# Sequence changes in a minibinder against BamC

The target was outer membrane protein assembly factor BamC from Immundisolibacter cernigliae, possibly a single domain of it. Its binding site comprised an exposed strand, the neighbouring helices and the adjoining loops.

Target sequence: MVPEDFARAWRSVGKALEAAEMKVDDRDRSRGLYFVDYKHRKPRGRIARTLMFWGDDESTQKERFLVLLQSAGEQTNVLVFDEKEKLVTAPVAEDILRKIQQNLD

Starting minibinder, 66 residues: QNESSYGSYALNIYKDGSSAVFFNPDGDYVWFFIYRSKDGVEKPYEIYADSFEEAEEKAKKIIAQQ

This is the structural model for those sequences.
């Protein structure tokens, strides 16, 4: 089934990802997936008190996410998975989805 | 699997160009969604649901009343 709604959503999400400065490294339209590198700030973890090492980068963690679009009747759902294909339950998923939302159109 | 790791986040893109981002940060029955109209106006909502599917259904009713 084709949806023009899905095709429109697919194009809008792709444009939104680029507008939100998320790098699309690959895409698989037949599975509804955008593969995205997202550079985001993670809260710095506990400083290792006896080790001077890189713990977290000072400002950035570049992580790869899968942005999945699914046609669901008269709407398209967008979900975020990590590179191990597990649903992301951390606030970075909210960040990604809100940035997409704000850049749709 | 850990219950503490199953909070949910999703974006729904509706046919008219509006959208809603849902989030369930604590993995309990409290869900939030931010609706963005096709004109870019955003409104936040809080709803109670036992699943994303139920949250979506409730959000559709609230949105239809706009």
């Amino acid at each position: 089934m084709v949806p023009e709604d899905f095709a429109r959503a697919w194009r809008s999400v792709g444009k939104a990802l680029e507008a939100a400065e998320m790098k699309v490294d690959d895409r698989d339209r037949s599975r509804g997936l955008y593969f995205v590198d997202y550079k985001h700030r993670k809260p710095r973890g506990r400083i290792a008190r006896t080790l001077m090492f890189w713990g977290d980068d000072e400002s950035t963690q570049k992580e790869r996410f899968l942005v999945l679009l699914q046609s669901a009747g008269e709407q398209t759902n967008v979900l975020v998975f990590d590179e191990k294909e597990k649903l992301v339950t951390a606030p970075v998923a909210e960040d990604i989805l809100r940035k997409i939302q704000q850049n749709l159109d | 699997q850990n219950e503490s790791s199953y909070g949910s986040y999703a974006l729904n893109i509706y046919k008219d160009g509006s959208s809603a981002v849902f989030f369930n940060p604590d993995g309990d029955y409290v869900w939030f969604f931010i609706y963005r109209s096709k004109d870019g106006v955003e409104k936040p909502y809080e709803i109670y649901a036992d699943s994303f599917e139920e949250a979506e259904e409730k959000a559709k009713k609230i949105i239809a009343q706009q």

The binder's first strand paired with the target's strand through backbone hydrogen bonds, from binder Leu11 to target Val78 and from binder Ile13 to target Thr76. Its other strands faced the target helix bearing Glu94, Leu97, Arg98 and Gln101. All structures and outcomes were computed, and none was confirmed by experiment. Each mutant was built on the best design so far, called the working design, and compared with it.

## N12L and I13Y

With N12L and I13Y, the modelled complex seemed just as tightly bound. In the binder's first strand, Leu12 lay against target Gln75 and Asn77, which Asn12 had only grazed. Tyr13 gave up the isoleucine's contact with target Val78 but hydrogen-bonded to target Ser12. The new contacts brought no net gain, and neither change was kept.

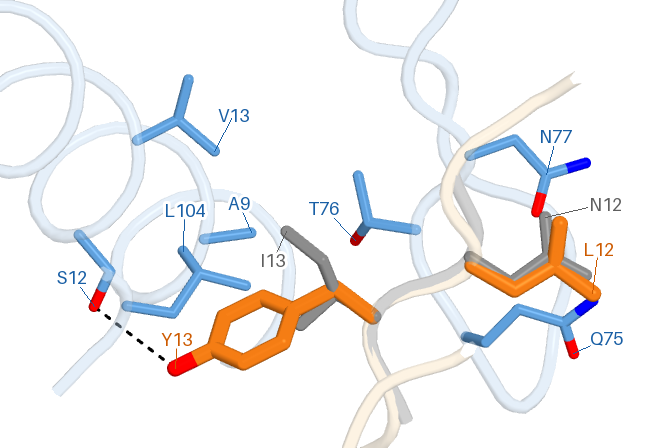
N12L and I13Y near target Ser12, Gln75 and Asn77, with old side chains gray, new ones orange and target residues blue. Here and below, any dashes link polar atoms that lie close in one sampled model; the text follows the consensus of the predictions, so the two can differ.

## G7P

The G7P mutant was predicted to bind about equally well. Gly7, in the loop before the binder's first strand, had brushed target Thr89, whereas proline rested against target Leu79 and Leu87. This nonpolar contact did not improve the prediction, and glycine stayed.

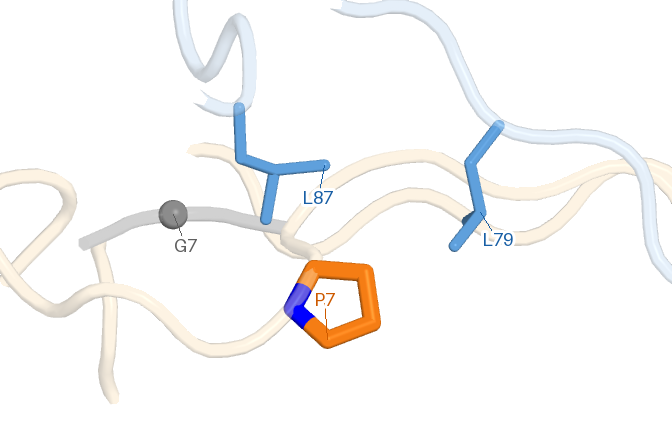
G7P beside target Leu79 and Leu87, with the old binder laid onto the new pose.

## S8F

S8F held the advantage over the working design in predicted binding. Ser8, in the binder's first strand, had made no consistent contact, while phenylalanine settled against target Leu79 and Leu87. Its large ring probably shielded these leucines from water more fully than Pro7 had. Binder Asn12 and Glu56 also gained hydrogen bonds to target Asn77. This mutant became the working design.

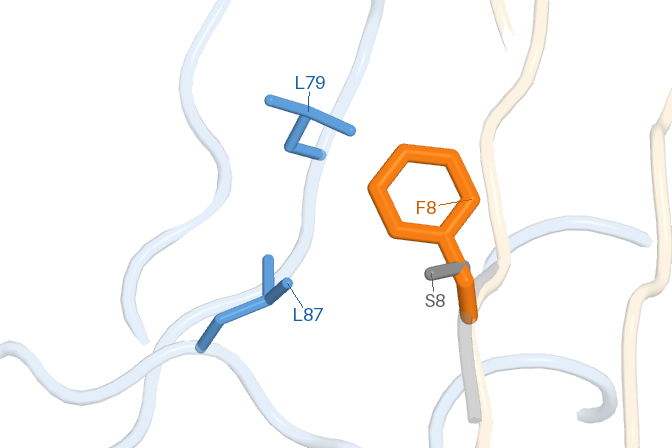
S8F beside target Leu79 and Leu87.

## Y35E

Y35E left predicted affinity essentially as it was. Both tyrosine and glutamate at this position in the binder's third strand made only marginal contact with target Gln101, which may explain why such different chemistry mattered so little. The change was dropped.

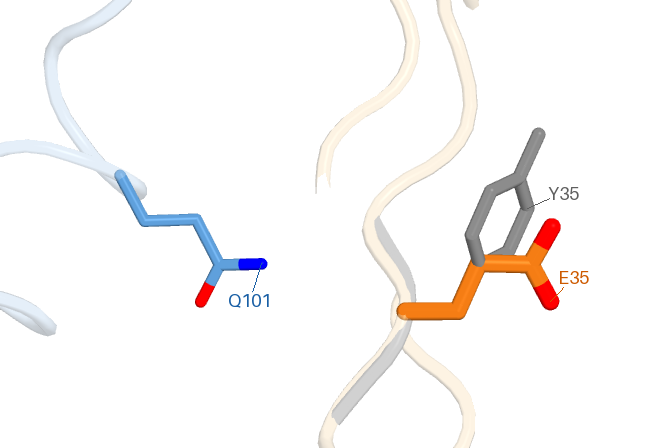
Y35E near target Gln101.

## L11T

The binder bearing L11T was predicted to hold the target far less well than the working design. Leu11 had reached from the first strand to target Val78, Leu97, Ile100 and Gln101. The shorter, more polar threonine kept its contact and backbone bond with Val78 but no longer reached the helix. Strand pairing alone apparently could not make up for leaving this largely hydrophobic pocket underfilled, so leucine remained.

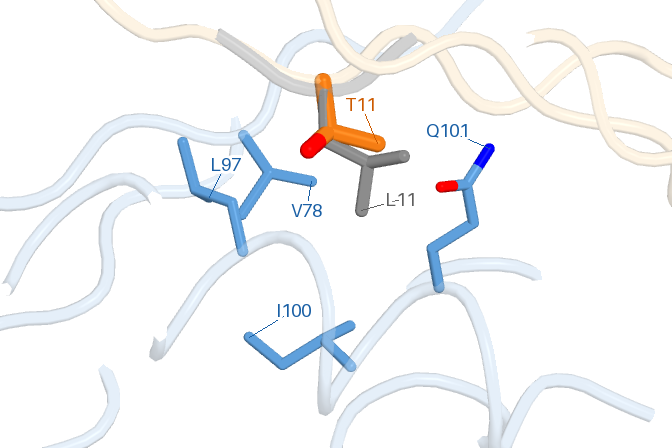
L11T among target Val78, Leu97, Ile100 and Gln101.

## I34A and E42L

With I34A and E42L, the modelled complex seemed much more loosely bound. Both changes removed contacts with target Arg98: Ala34, in the binder's third strand, lost the isoleucine's packing, and Leu42, in the fourth, could not form the glutamate's salt bridge. Binder Arg36 also lost its hold on target Gln102. Abandoning Arg98 was a plausible cause, though the share of each change was unresolved. Both were discarded.

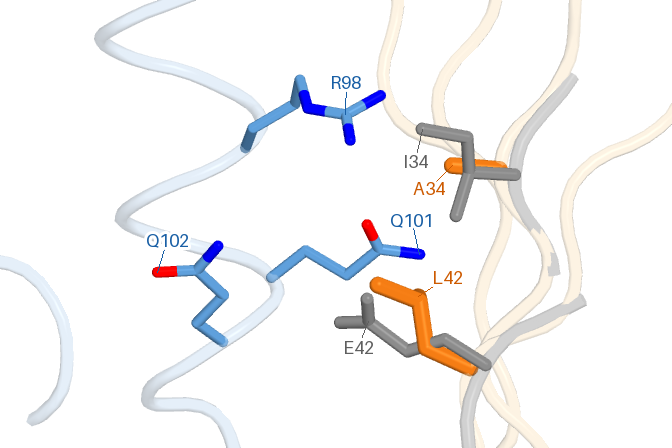
I34A and E42L near target Arg98, Gln101 and Gln102.

## Y9F

The Y9F mutant was expected to bind about as well as the working design. Like tyrosine, phenylalanine in the binder's first strand lay across target Thr89, Ala90, Ala93 and Glu94. The ring therefore appeared sufficient without the hydroxyl. With nothing gained, Tyr9 was retained.

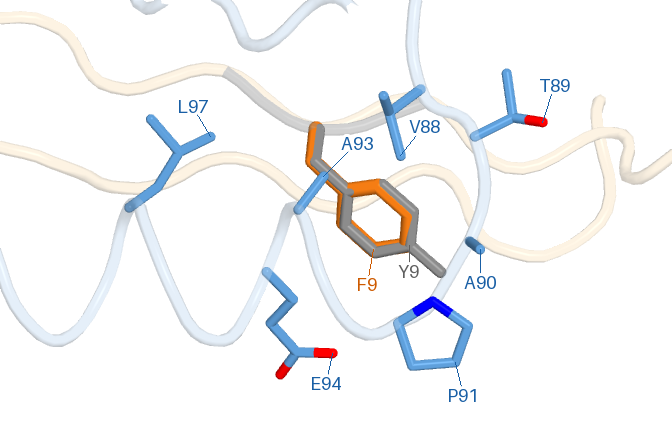
Y9F beside target Thr89, Ala90, Ala93 and Glu94.

## I13Y

I13Y on its own tied with the working design in predicted binding. Binder Tyr13 again traded contact with target Val78 for a hydrogen bond to Ser12, while keeping its contacts with Ala9 and Leu104 and its backbone bond to Thr76. The site seemed to have room for the ring without rewarding it, and isoleucine stayed.

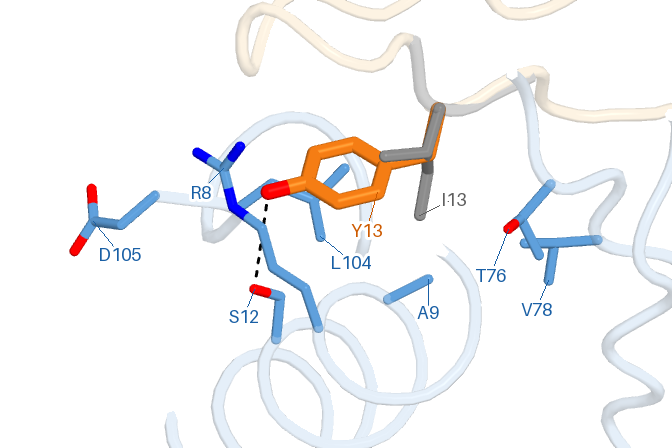
I13Y among target Ala9, Ser12, Thr76, Val78 and Leu104.

## L11F and E42D

L11F and E42D together weakened predicted affinity sharply. Binder Phe11 kept the leucine's contacts and added target Leu104, and Asp42 still formed the salt bridge to target Arg98. Elsewhere, hydrogen bonds from binder Arg36 to target Gln102 and from binder Glu56 to target Asn77 disappeared. A bulkier ring or a shorter acid may have shifted the fit, but the contacts did not clearly explain so large a loss. Neither change was kept.

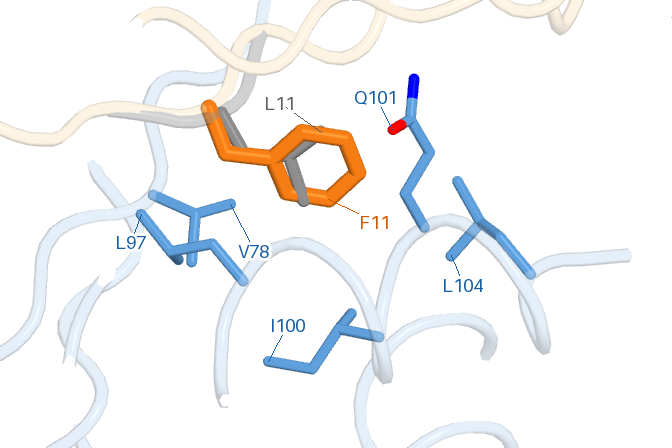
L11F among target Val78, Leu97, Ile100, Gln101 and Leu104.

## Y14M and E56V

The binder bearing Y14M and E56V was predicted to hold the target as well as the working design. Met14, in the first strand, largely gave up the tyrosine's contact with target Gln75. Val56, in the binder's helix, lost the glutamate's hydrogen bonds to Gln75 and Asn77. Binder Asn12 gained a bond to Gln75, perhaps compensating. The working design was unchanged.

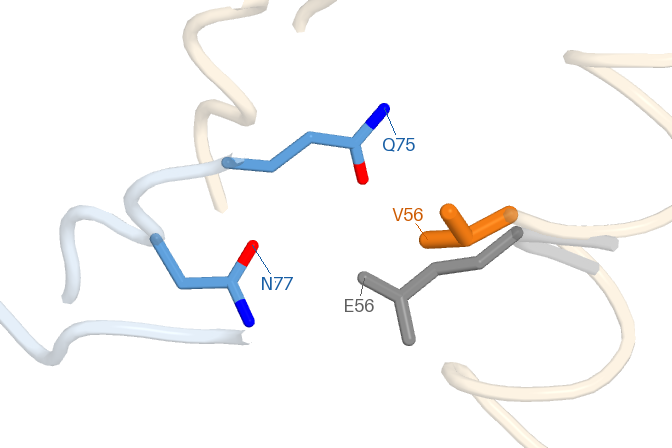
E56V near target Gln75 and Asn77.

## Y9F and I13M

With Y9F and I13M, the modelled complex seemed more loosely bound. Binder Phe9 preserved the tyrosine's contacts, and Met13 preserved the isoleucine's while also reaching target Val13. Binder Phe23, however, lost contact with target Glu94. Because Y9F alone had been neutral, the flexible methionine or the combination was the likelier cause, though the local contacts did not show why. The pair was discarded.

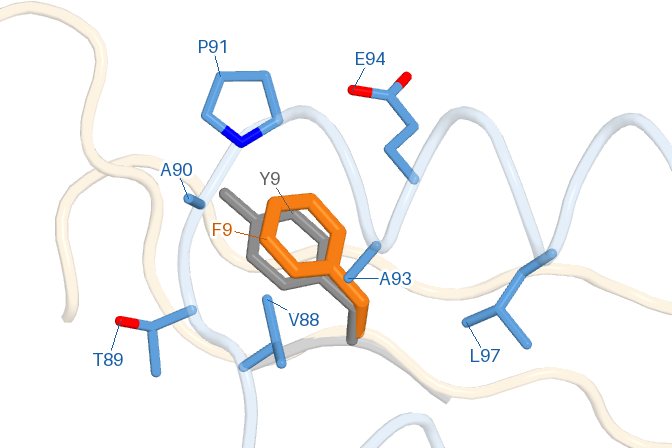
Y9F beside target Thr89, Ala90, Ala93 and Glu94.

## I34V

The I34V mutant was predicted to bind about equally well. Unlike the earlier alanine, valine in the binder's third strand still lay against target Arg98, and the backbone bond to Gln101 persisted. A smaller branched side chain thus seemed adequate but no better, and Ile34 remained.

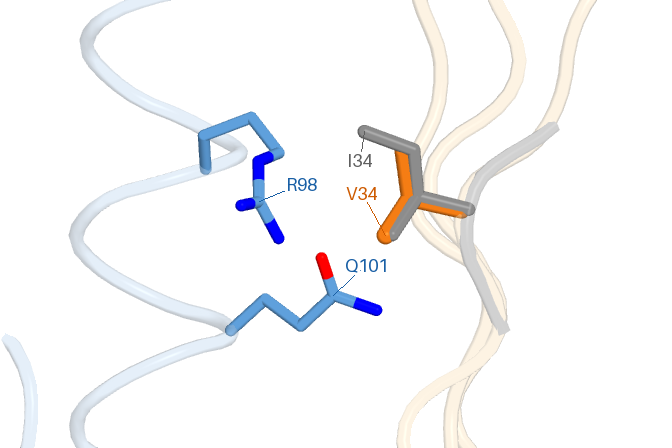
I34V beside target Arg98 and Gln101.

## R36L and E56V

R36L with E56V drew level with the working design in predicted binding. Leu36, in the binder's third strand, still touched target Gln101 but lost the arginine's contact and hydrogen bond with Gln102. Val56 again shed the bonds to target Gln75 and Asn77, while binder Lys15 gained a salt bridge to target Asp5. These peripheral polar contacts appeared replaceable. Neither change was adopted.

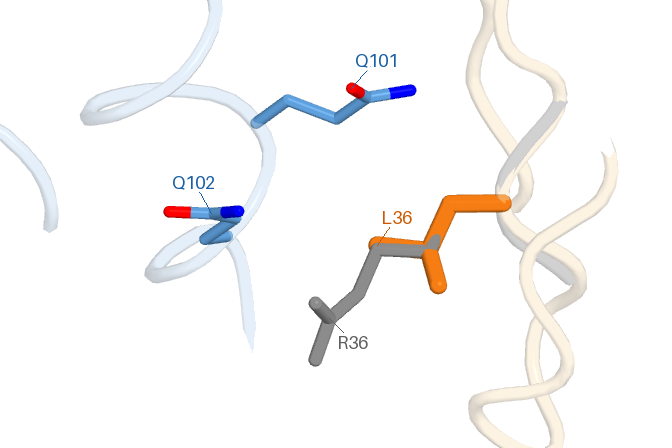
R36L near target Gln101 and Gln102.

## Y9W and E42L

Y9W with E42L greatly weakened predicted affinity. The larger binder Trp9 hydrogen-bonded to the backbone of target Thr89 but lost contact with Ala90 and Ala93. Leu42 again removed the salt bridge to target Arg98, and binder hydrogen bonds to Asn77 and Gln102 also vanished. Every mutant that altered Glu42 had fared much worse, but each carried a second change, so its role remained an inference. Both changes were rejected.

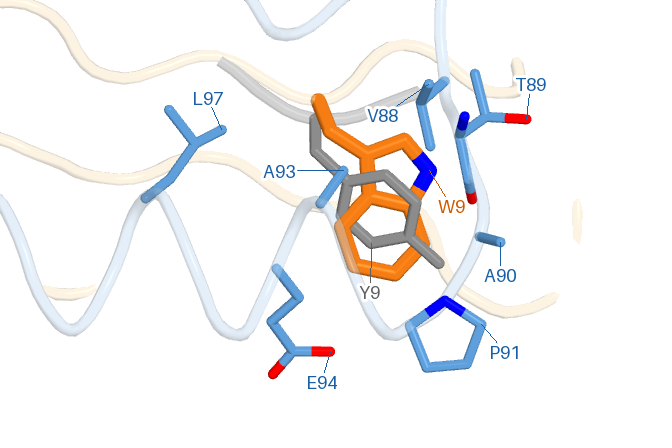
Y9W beside target Thr89, Ala90, Ala93 and Glu94.

## F23S and K60E

The binder bearing F23S and K60E was predicted to hold the target better than the working design. In the second strand, Phe23 had leaned against target Glu94, whereas Ser23 hydrogen-bonded to it. A small hydroxyl plausibly suited that carboxylate better than a nonpolar ring. In the binder's helix, Glu60 lost the lysine's bond to target Gln75, and elsewhere binder Tyr9 gained contact with target Pro91. Neither change could be credited alone, and both entered the working design.

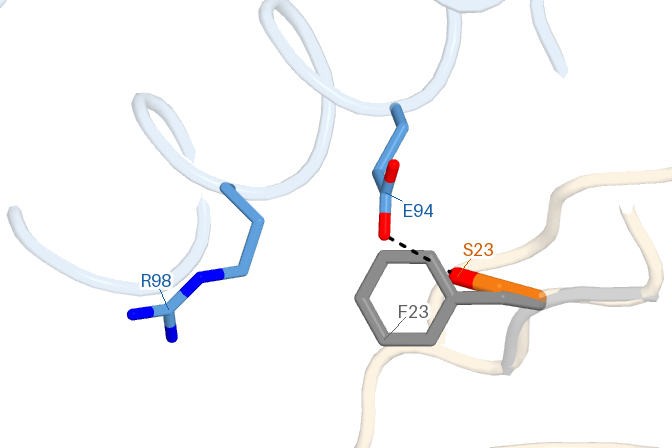
F23S near target Glu94 and Arg98.

## E60Q

With E60Q, the modelled complex seemed just as tightly bound. Glutamine in the binder's helix restored a hydrogen bond to target Gln75, which glutamate had scarcely contacted. Neither that bond nor the negative charge appeared to matter much, and Glu60 stayed.

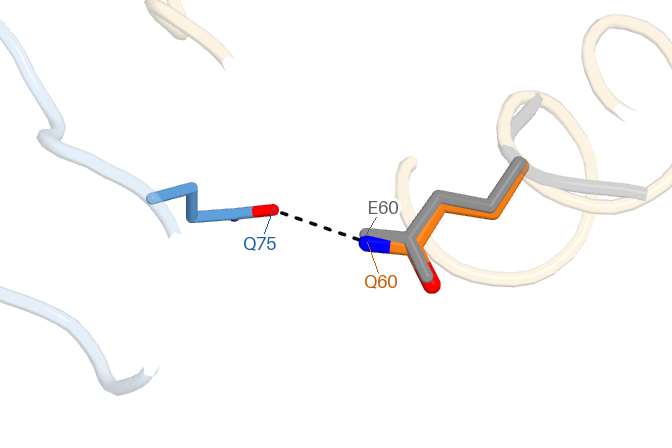
E60Q near target Gln75.

## S5G and S19K

The mutant with S5G and S19K was expected to bind about equally well. Gly5, in the binder's opening loop, gained a backbone hydrogen bond to target Thr89. Lys19, in the second strand, kept the backbone bond to target Gln101 but exchanged the serine's side-chain bond for packing against Gln101 and Leu104. Gains and losses may have balanced, and neither change was kept.

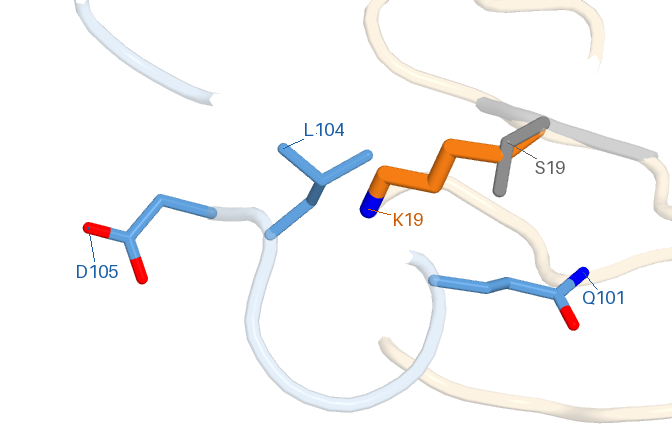
S19K near target Gln101 and Leu104.

## V21I and F52Q

For V21I with F52Q, the predicted advantage lay with the working design by a wide margin. Ile21, in the binder's second strand, touched target Leu97, Arg98 and Gln101, as valine had. Gln52, in the binder's helix, lost only a faint contact with target Asn77. Yet hydrogen bonds from binder Asn12, Ser19 and Glu56 were lost too. Crowding by Ile21, or poorer packing within the binder without Phe52, may have disturbed the fit, but the two were not separated. Both changes were discarded.

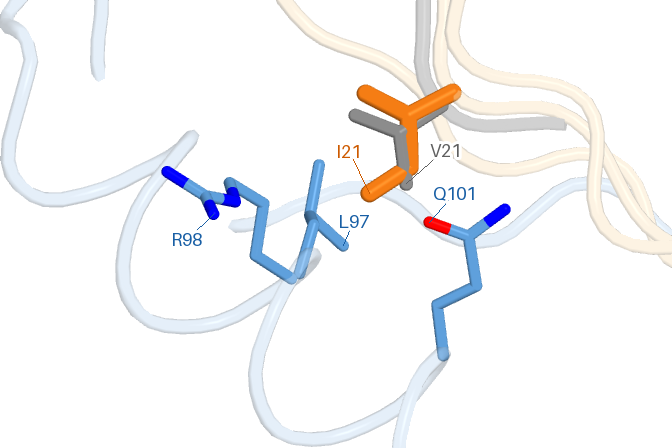
V21I beside target Leu97, Arg98 and Gln101.

## The final design

The best design carried S8F, F23S and K60E. It was predicted to bind far better than the starting design, and its interface was modelled with confidence.

Final sequence: QNESSYGFYALNIYKDGSSAVFSNPDGDYVWFFIYRSKDGVEKPYEIYADSFEEAEEKAEKIIAQQ

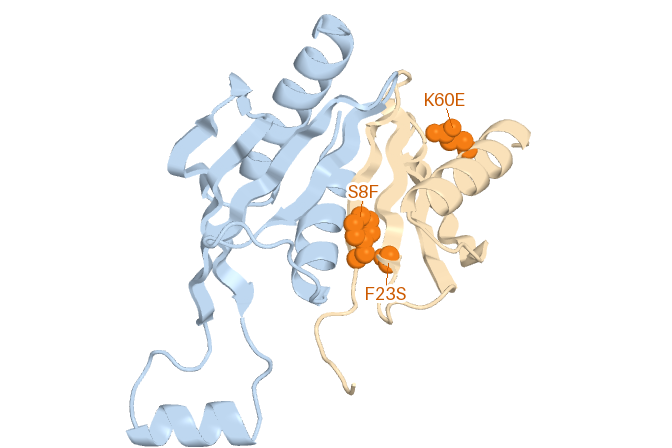
The final complex, with the target pale blue, the binder pale orange and side chains that differ from the start shown as orange spheres.

## What the predictions favored

The predictions favored a binder strand paired with target Thr76 and Val78 and lined with well-fitting hydrophobic side chains. The clearest preferences were phenylalanine at binder position 8, covering target Leu79 and Leu87, and leucine at 11, filling the pocket formed by Val78, Leu97 and Ile100. Tyrosine or phenylalanine served at 9, and isoleucine or tyrosine at 13.

Against the target helix, the favored binder had valine at 21, isoleucine or valine at 34, and glutamate at 42 paired with target Arg98. Serine at 23, bonded to target Glu94, was favored in combination with Glu60. Binder positions 14, 19, 35, 36, 56 and 60 tolerated the substitutions tried, and extra peripheral hydrogen bonds brought little.

The clearest change to avoid was a small polar residue at binder position 11. On the weaker evidence of paired changes, the predictions also discouraged replacing Glu42 or Phe52, shrinking Ile34 to alanine, placing methionine at 13, and enlarging the side chains at 9, 11 or 21.